How does a binder grip a small surface where long, positively charged side chains lie among cysteines, histidines and exposed backbone? That is the problem posed by this site on a bacterial nuclease, and the binder facing it is a nanobody.

Target: MKKIVLTLLSLLILGTSAAQAETVVFNPNSKIYHKLSCHSAQICKVCIKIDKQEAIKRGGRPCKKCGG

Starting nanobody: QVQLQESGGGLVQAGGSLRLSCAASGNTSSILWEGWYRQAPGKERELVASIHRSGSANYADSVKGRFTISRDNAKNTVYLQMNSLKPEDTAVYYCAALLRRPGGYPDDDDDEFPYWGQGTQVTVSS

Here is the predicted structure of the unmutated complex.
């Protein structure tokens, strides 16, 4: 009983919010991902909207113009 | 070819302000993007702010609301107004430019800036 309560409290303390899903505009050719508001994203015809973590998993890097 | 010259760096106390200038010369009509980047000791160079020739601007989250990028087209000069300065803003600040690429990649996704100034030191003391 006492050990189970301490374990549950430890899980609650270590529970950080999961990373919030963030949509980016990803160029599958250049592997650059942009913020949705980026001017380069707005004119990119080959880009796709995907989750930022998925873009990173696909080898994506943040745009040096907008920060990704 | 474009040449960039920064000015306006210096020593300032926390809470103070500075305005950096980046004067461009040469083929300035071909400039598509201009930006400010900074590098603190032991850290990677990071975007501070950028501006597209259309006037669209981007800011790093760490400076949003405190820094403003602007351009004076008559003077071919880009400014970085830095307000509410913090010791964490201490770095060498670089101006960079990216030119319009004739006949280039259709999505124009180039973000490797070929033109850089020599940098200007900003030091914010507590």
């Amino acid at each position: 009983m006492k050990k189970i309560v301490l374990t549950l409290l430890s899980l609650l303390i270590l529970g950080t919010s999961a990373a919030q899903a963030e949509t980016v505009v990803f160029n599958p050719n250049s592997k650059i991902y942009h913020k949705l508001s980026c001017h380069s994203a707005q004119i990119c015809k080959v880009c796709i909207k995907i989750d930022k973590q998925e873009a990173i998993k696909r080898g994506g890097r943040p745009c040096k113009k907008c920060g990704g | 070819q474009v040449q960039l010259q920064e000015s306006g760096g210096g020593l300032v106390q926390a809470g103070g302000s500075l305005r950096l200038s980046c004067a461009a010369s040469g083929n300035t009509s071909s400039i598509l993007w201009e930006g400010w980047y900074r590098q603190a000791p032991g850290k990677e160079r990071e975007l501070v702010a950028s501006i597209h020739r259309s006037g669209s601007a981007n800011y790093a989250d760490s400076v949003k609301g405190r820094f403003t990028i602007s351009r004076d087209n008559a003077k071919n000069t880009v400014y970085l107004q830095m307000n509410s300065l913090k010791p964490e803003d201490t770095a060498v600040y670089y101006c960079a430019a990216l030119l319009r690429r004739p006949g280039g990649y259709p999505d124009d996704d180039d973000d490797e800036f070929p033109y850089w100034g020599q940098g200007t030191q900003v030091t914010v003391s507590s």

Residues are numbered sequentially along each chain, not by an antibody scheme. All structures here are computed, and whether an edit strengthens, weakens or preserves binding is likewise calculated rather than measured.

Initially, the nanobody's acidic CDR3 loop faces the target's Arg61, Lys64 and a polar patch around His34, while CDR2 meets the target's His39, Lys65 and Cys66. Each mutant is built on and compared with the reference, the best design so far. Edited residues always belong to the nanobody, and the residues they contact belong to the target.

## Mutant 1: positions 107 and 111

CDR3 receives alanine in place of Asp107, which rests on Cys44 and Val46, and glycine in place of Asp111. Asp111 forms a salt bridge with Arg61, hydrogen-bonds to the Lys64 backbone and packs against Ile32 and Lys64.

The model predicts impaired binding and offers no reliable pose. Removing two carboxylates probably costs attraction to this basic surface, though their shares cannot be separated.

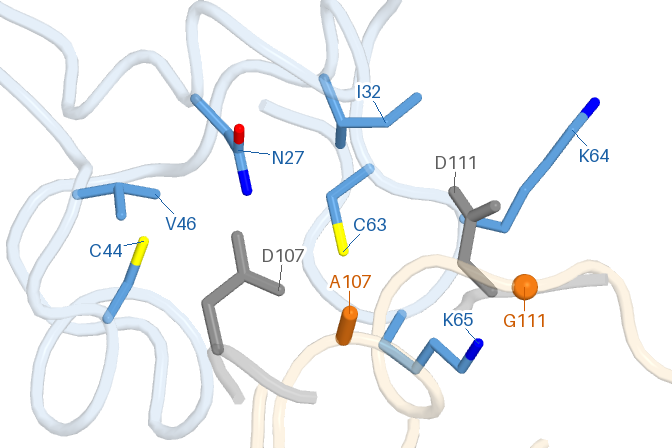
Gly111 and Ala107 near the target's Ile32, Val46 and Lys64, with old side chains gray, new ones orange and target residues blue. Here and below, any dashes link polar atoms that lie close in one sampled model; the description keeps to bonds found in a majority of the models.

## Mutant 2: positions 50 and 111

This mutant has arginine in place of CDR2's Ser50, which hydrogen-bonds to the Lys65 backbone, and glutamate in place of Asp111, the partner of Arg61.

Together, the edits are a predicted setback, and the placement becomes uncertain. Arginine may crowd or repel the lysine, while glutamate keeps the charge but may overreach.

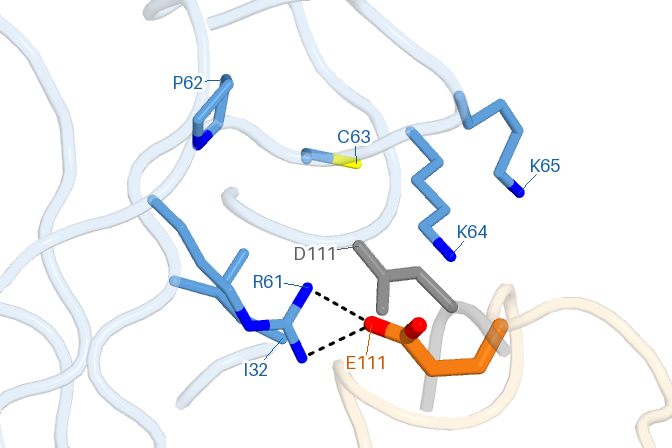
Glu111 beside the target's Ile32, Arg61 and Lys64.

## Mutant 3: positions 52, 108 and 111

Here we put asparagine in place of CDR2's His52, serine in place of Asp108 and glutamine in place of Asp111. His52 packs against and hydrogen-bonds to His39, Asp108 grazes Ser40 and Lys65, and Asp111 pairs with Arg61.

The computed effect is unfavorable, with no dependable pose. Losing two negative charges or the histidine ring could explain it.

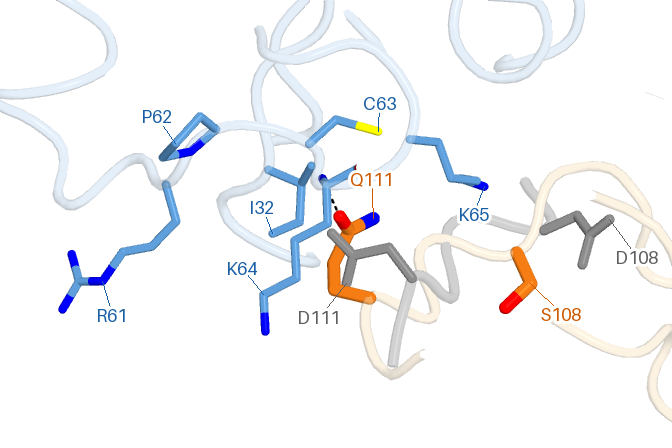
Gln111 and Ser108, with the target's Arg61, Lys64 and Lys65.

## Mutant 4: position 52

The only edit is threonine in place of His52, the ring lying against His39.

Following it, the nanobody is expected to bind more weakly, and its position is unresolved. Threonine is presumably a poor substitute for the ring's reach and flat surface.

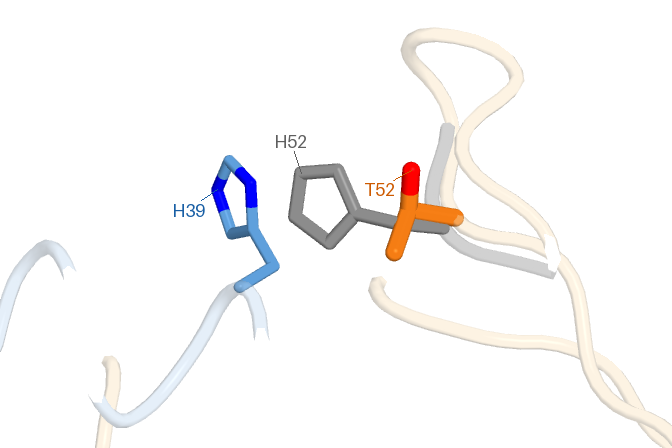
Thr52 near the target's His39, with the mutant laid onto the earlier pose.

## Mutant 5: position 114

Late in CDR3, we try glycine in place of Pro114, which has no stable contact with the target.

Introduce it and you get a predicted improvement, so this mutant becomes the reference. Glycine makes no stable contact either, and the nanobody's Asn58 stops packing on Lys65. Contacts do not explain the gain; a freer backbone may let the loop settle better.

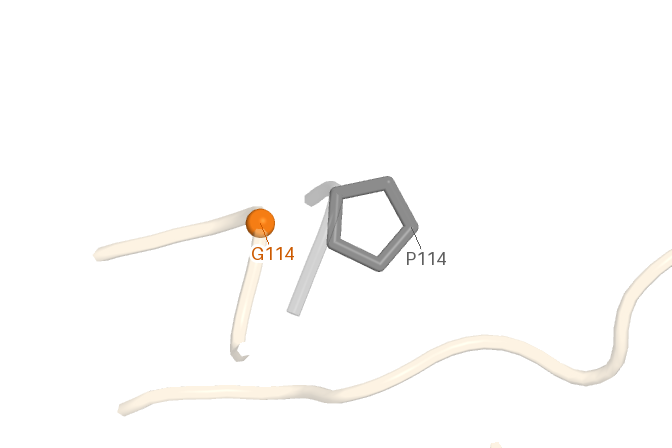
Gly114, with no target residue close enough to draw.

## Mutant 6: positions 56 and 112

The edits are arginine in place of CDR2's Ser56, which brushes His39, and aspartate in place of CDR3's Glu112, which forms salt bridges with Arg61 and Lys64.

The model reports impaired binding, without a trustworthy pose. The shorter acid may miss its partners, or the added positive charge may be unwelcome.

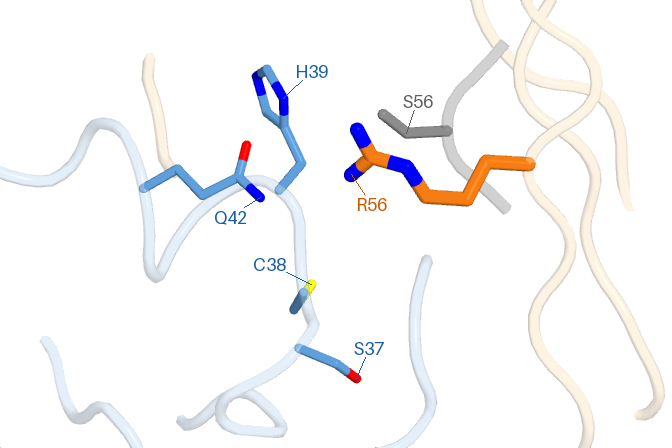
Arg56 near the target's Ser37, His39 and Gln42.

## Mutant 7: position 109

CDR3 takes asparagine in place of Asp109, which hydrogen-bonds to Asn27, Ser30 and His34 and packs on Asn27 and Ile32.

This edit is a large predicted setback, leaving no credible pose. Asparagine is nearly the same size, but it is neutral and swaps an acceptor oxygen for a donor group. The polar patch therefore seems to need the carboxylate itself.

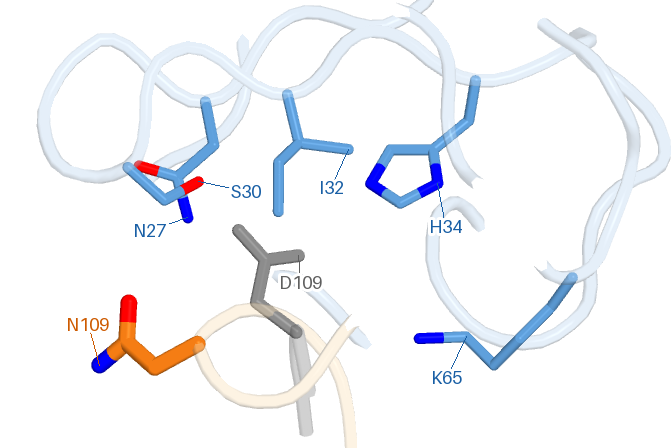
Asn109 among the target's Asn27, Ser30, Ile32 and His34.

## Mutant 8: positions 58 and 113

We put tyrosine in place of CDR2's Asn58, which bonds to the Lys65 backbone and touches Cys66, and tryptophan in place of CDR3's Phe113, which lies against Lys65.

The predicted effect is unfavorable. The model cannot place this mutant with confidence, so no contacts explain why.

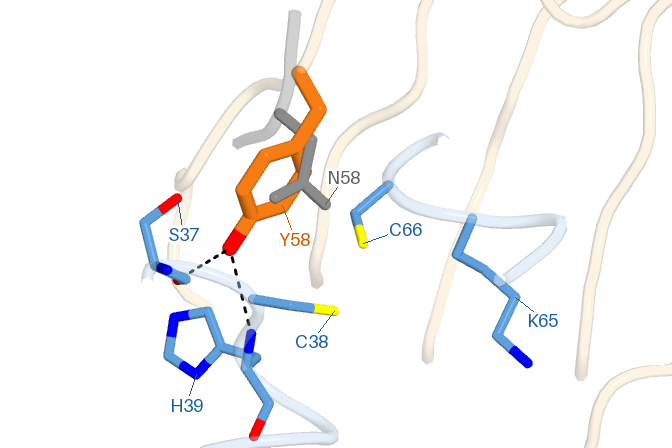
Tyr58 near the target's Ser37, Cys38, Lys65 and Cys66.

## Mutant 9: positions 98 and 113

Tryptophan in place of Phe113 returns, now with aspartate in place of CDR3's Leu98. The phenylalanine packs on Lys65, which the leucine scarcely reaches.

Following these edits, the nanobody is predicted to bind more strongly, and both enter the reference. Asp98 packs against Lys65 and forms a salt bridge with it. Trp113 keeps the ring contact and adds a hydrogen bond to the Lys64 backbone. A lysine offers both a charged tip and a hydrocarbon stem, so an acid and a ring plausibly suit it, though neither edit is isolated.

Elsewhere, the nanobody's Glu112 gains packing on Lys64 and a backbone hydrogen bond to Lys65. Its Asn58 and Asp110 lose hydrogen bonds to Lys65, and its Asp61 loses a salt bridge with Lys35.

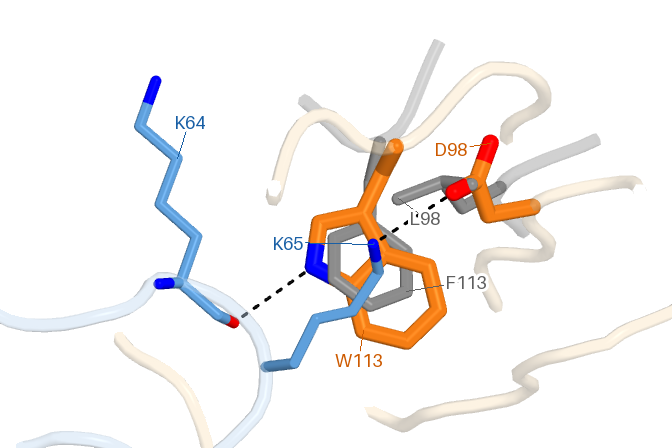
Trp113 and Asp98 beside the target's Lys64 and Lys65.

## Mutant 10: position 52 again

We retry threonine in place of His52, which in this reference packs on His39 without a hydrogen bond.

What you get is a steep decline in predicted binding. Threonine still touches His39, so contact alone is apparently insufficient; the broader ring probably fits better.

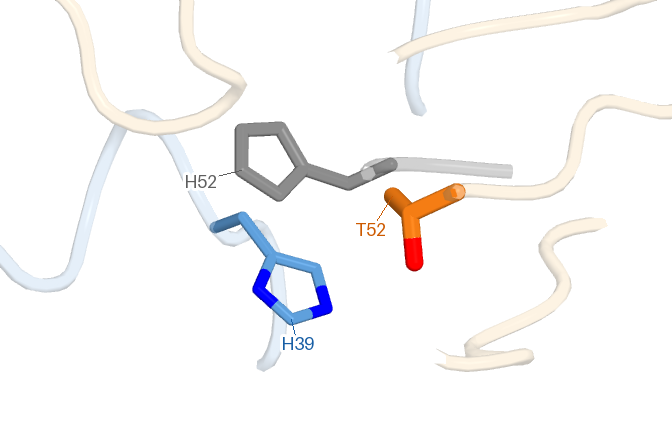
Thr52 against the target's His39.

## Mutant 11: positions 50, 111 and 113

This mutant carries methionine in place of Ser50, phenylalanine in place of Asp111 and tyrosine in place of Trp113. All three original residues hydrogen-bond to the backbone of Lys64 or Lys65, and Asp111 also pairs with Arg61.

The model predicts severely impaired binding and finds no convincing pose. The edits put all those polar contacts at risk, so none can be singled out.

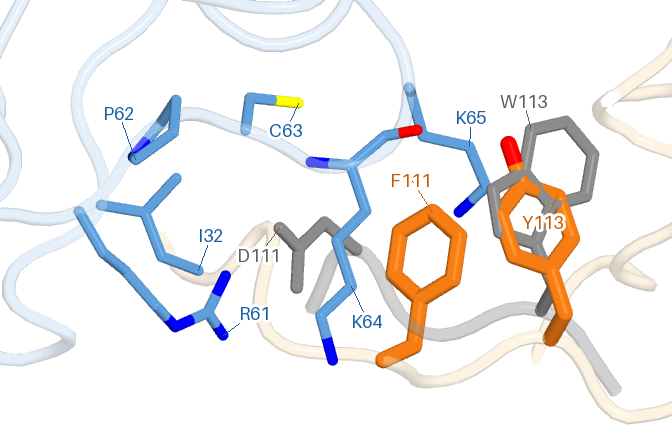
Phe111 and Tyr113 near the target's Arg61, Lys64 and Lys65, laid onto the earlier pose.

## Mutant 12: position 50

The single edit is tyrosine in place of Ser50, the hydrogen-bond partner of the Lys65 backbone.

It is a major predicted setback, with no settled pose. Arginine, methionine and tyrosine have all appeared here in losing mutants, suggesting room for only a small side chain.

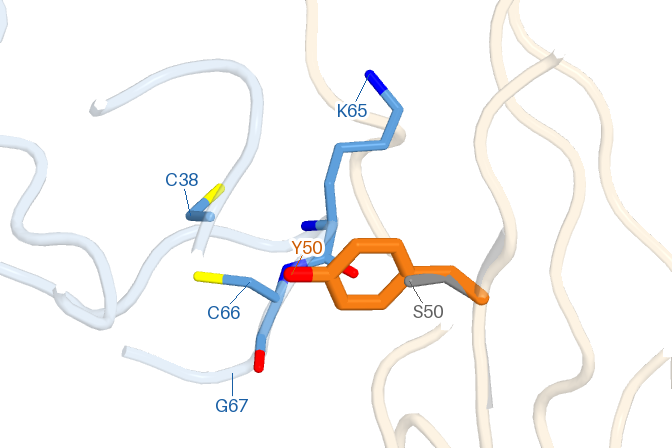
Tyr50 near the target's Cys38, Lys65 and Cys66, laid onto the earlier pose.

## Mutant 13: positions 56, 58 and 105

We combine glycine in place of Ser56, tyrosine in place of Asn58 and aspartate in place of CDR3's Tyr105. In the reference, Ser56 grazes Ser37, Asn58 packs on Cys66, and Tyr105 just reaches Ile43.

The computed effect is favorable, and all three edits carry forward. Tyr58 lies across Ser37, Cys38 and Cys66 and hydrogen-bonds to the backbone of Ser37 and His39. Gly56 and Asp105 make no lasting contact, but the nanobody's Pro106 now packs on Ile43, and its Asp107 packs on Lys45 and bonds to that residue's backbone.

The tyrosine's ring and hydroxyl are a plausible source of the gain. Yet it also appeared in mutant 8, so its value may depend on its neighbors.

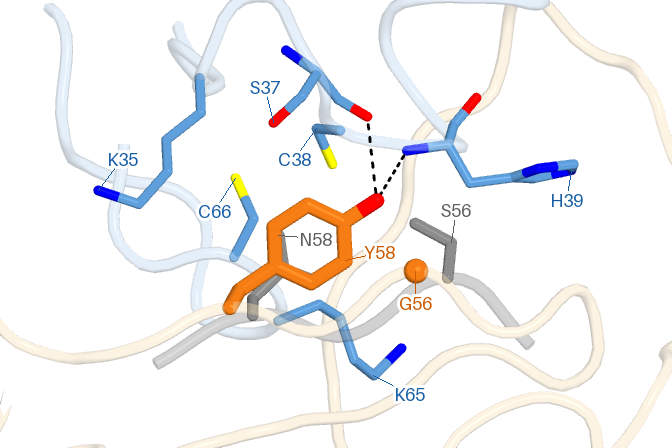
Tyr58 and Gly56 with the target's Ser37, Cys38, His39 and Cys66.

## Mutant 14: positions 56, 58 and 113

Serine in place of Gly56 and asparagine in place of Tyr58 restore the original CDR2, alongside proline in place of Trp113. Gly56 has no stable contact, Tyr58 spans Ser37 to His39 and Cys66, and Trp113 holds Lys64 and Lys65.

The nanobody is now expected to bind far more weakly, and its pose is unreliable. Losing both aromatic rings is a likely cause, and proline may also distort CDR3.

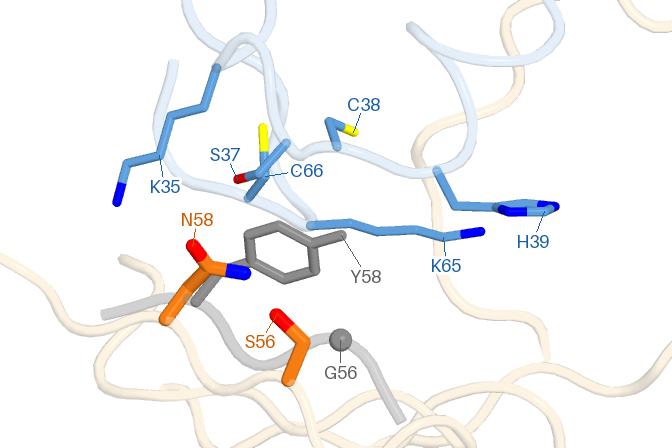
Asn58 and Ser56 near the target's Ser37, His39 and Cys66.

## Mutant 15: position 113

Next comes glutamate in place of Trp113, which covers Lys65 and bonds to the Lys64 backbone.

Introduce it and predicted binding falls sharply, with no clear placement. An acid might seem natural beside two lysines, but this position apparently needs a ring against the lysine stem more than another charge.

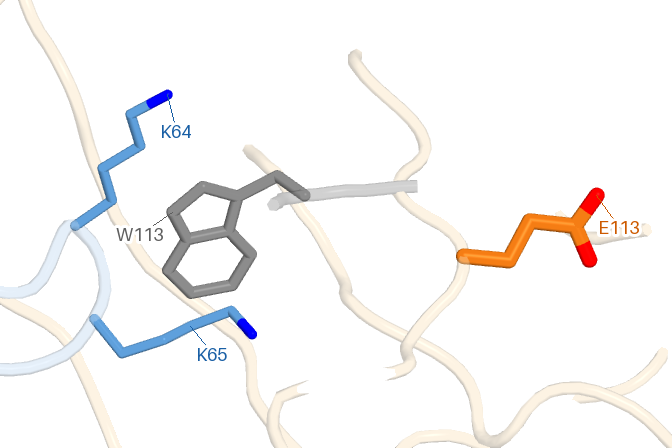
Glu113 near the target's Lys64 and Lys65, laid onto the earlier pose.

## Mutant 16: positions 110 and 111

The edits are asparagine in place of Asp110, which skims Lys65, and leucine in place of Asp111, which pairs with Arg61, bonds to the Lys64 backbone and packs on Ile32, Cys63 and Lys64.

The model predicts greatly impaired binding. Asn110 touches Cys63, while Leu111 keeps only the Ile32 contact. The nanobody's Asp107 lets go of Lys45 and bonds to Asn27 through its side chain instead of its backbone. The lost salt bridge and hydrogen bond at position 111 probably matter, although two charges disappear together.

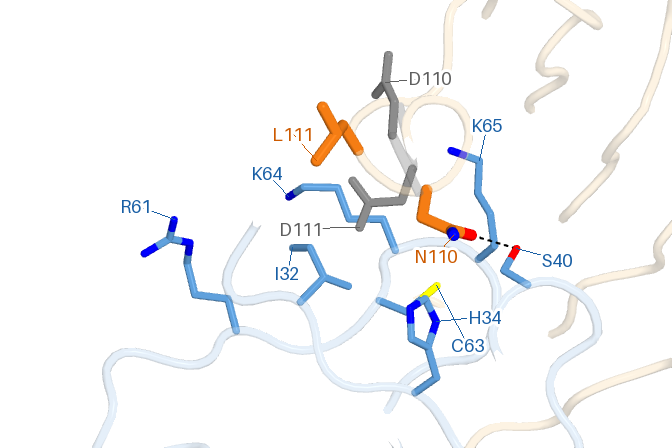
Leu111 and Asn110 with the target's Ile32, Arg61, Cys63 and Lys64.

## What the predictions favor

The best design is mutant 13, carrying Gly56, Tyr58, Asp98, Asp105, Trp113 and Gly114. It is predicted to bind far better than the starting nanobody, with moderate confidence in the modelled interface.

Final nanobody: QVQLQESGGGLVQAGGSLRLSCAASGNTSSILWEGWYRQAPGKERELVASIHRSGGAYYADSVKGRFTISRDNAKNTVYLQMNSLKPEDTAVYYCAADLRRPGGDPDDDDDEWGYWGQGTQVTVSS

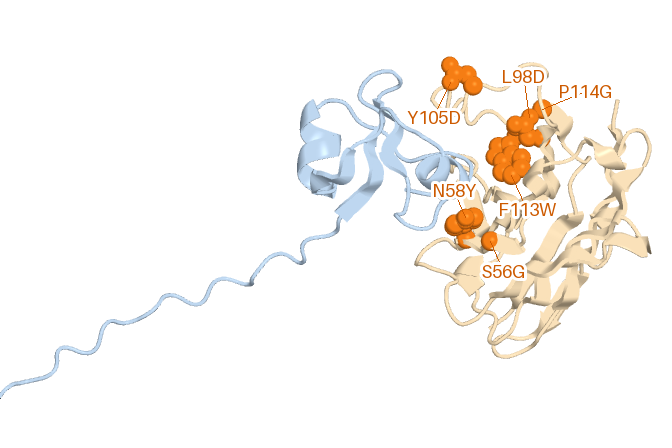
The final complex, with the target pale blue, the nanobody pale orange and side chains that differ from the start as orange spheres.

The predictions favor precisely placed acids in CDR3: Asp109 at the target's Asn27, Ser30 and His34, Asp111 at Arg61, Glu112 at Lys64 and Asp98 at Lys65. The evidence is clearest for Asp109. Every replacement of Asp111 appears in a losing mutant, but always with other edits.

They also favor rings on the nanobody: Trp113 against the target's Lys65, His52 against His39, and Tyr58 across Ser37, Cys38 and Cys66. The nanobody's unedited Trp33, Tyr37 and Leu47 complete this face. Position 50 appears to need a small side chain that can hydrogen-bond to the target's backbone, and glycine is preferred to proline at 114.

The edits to avoid, on these predictions, are neutralizing Asp109, adding bulk at 50, shrinking His52 and trading the ring at 113 for a charge. Altering Asp111 or adding arginine to CDR2 also looks risky.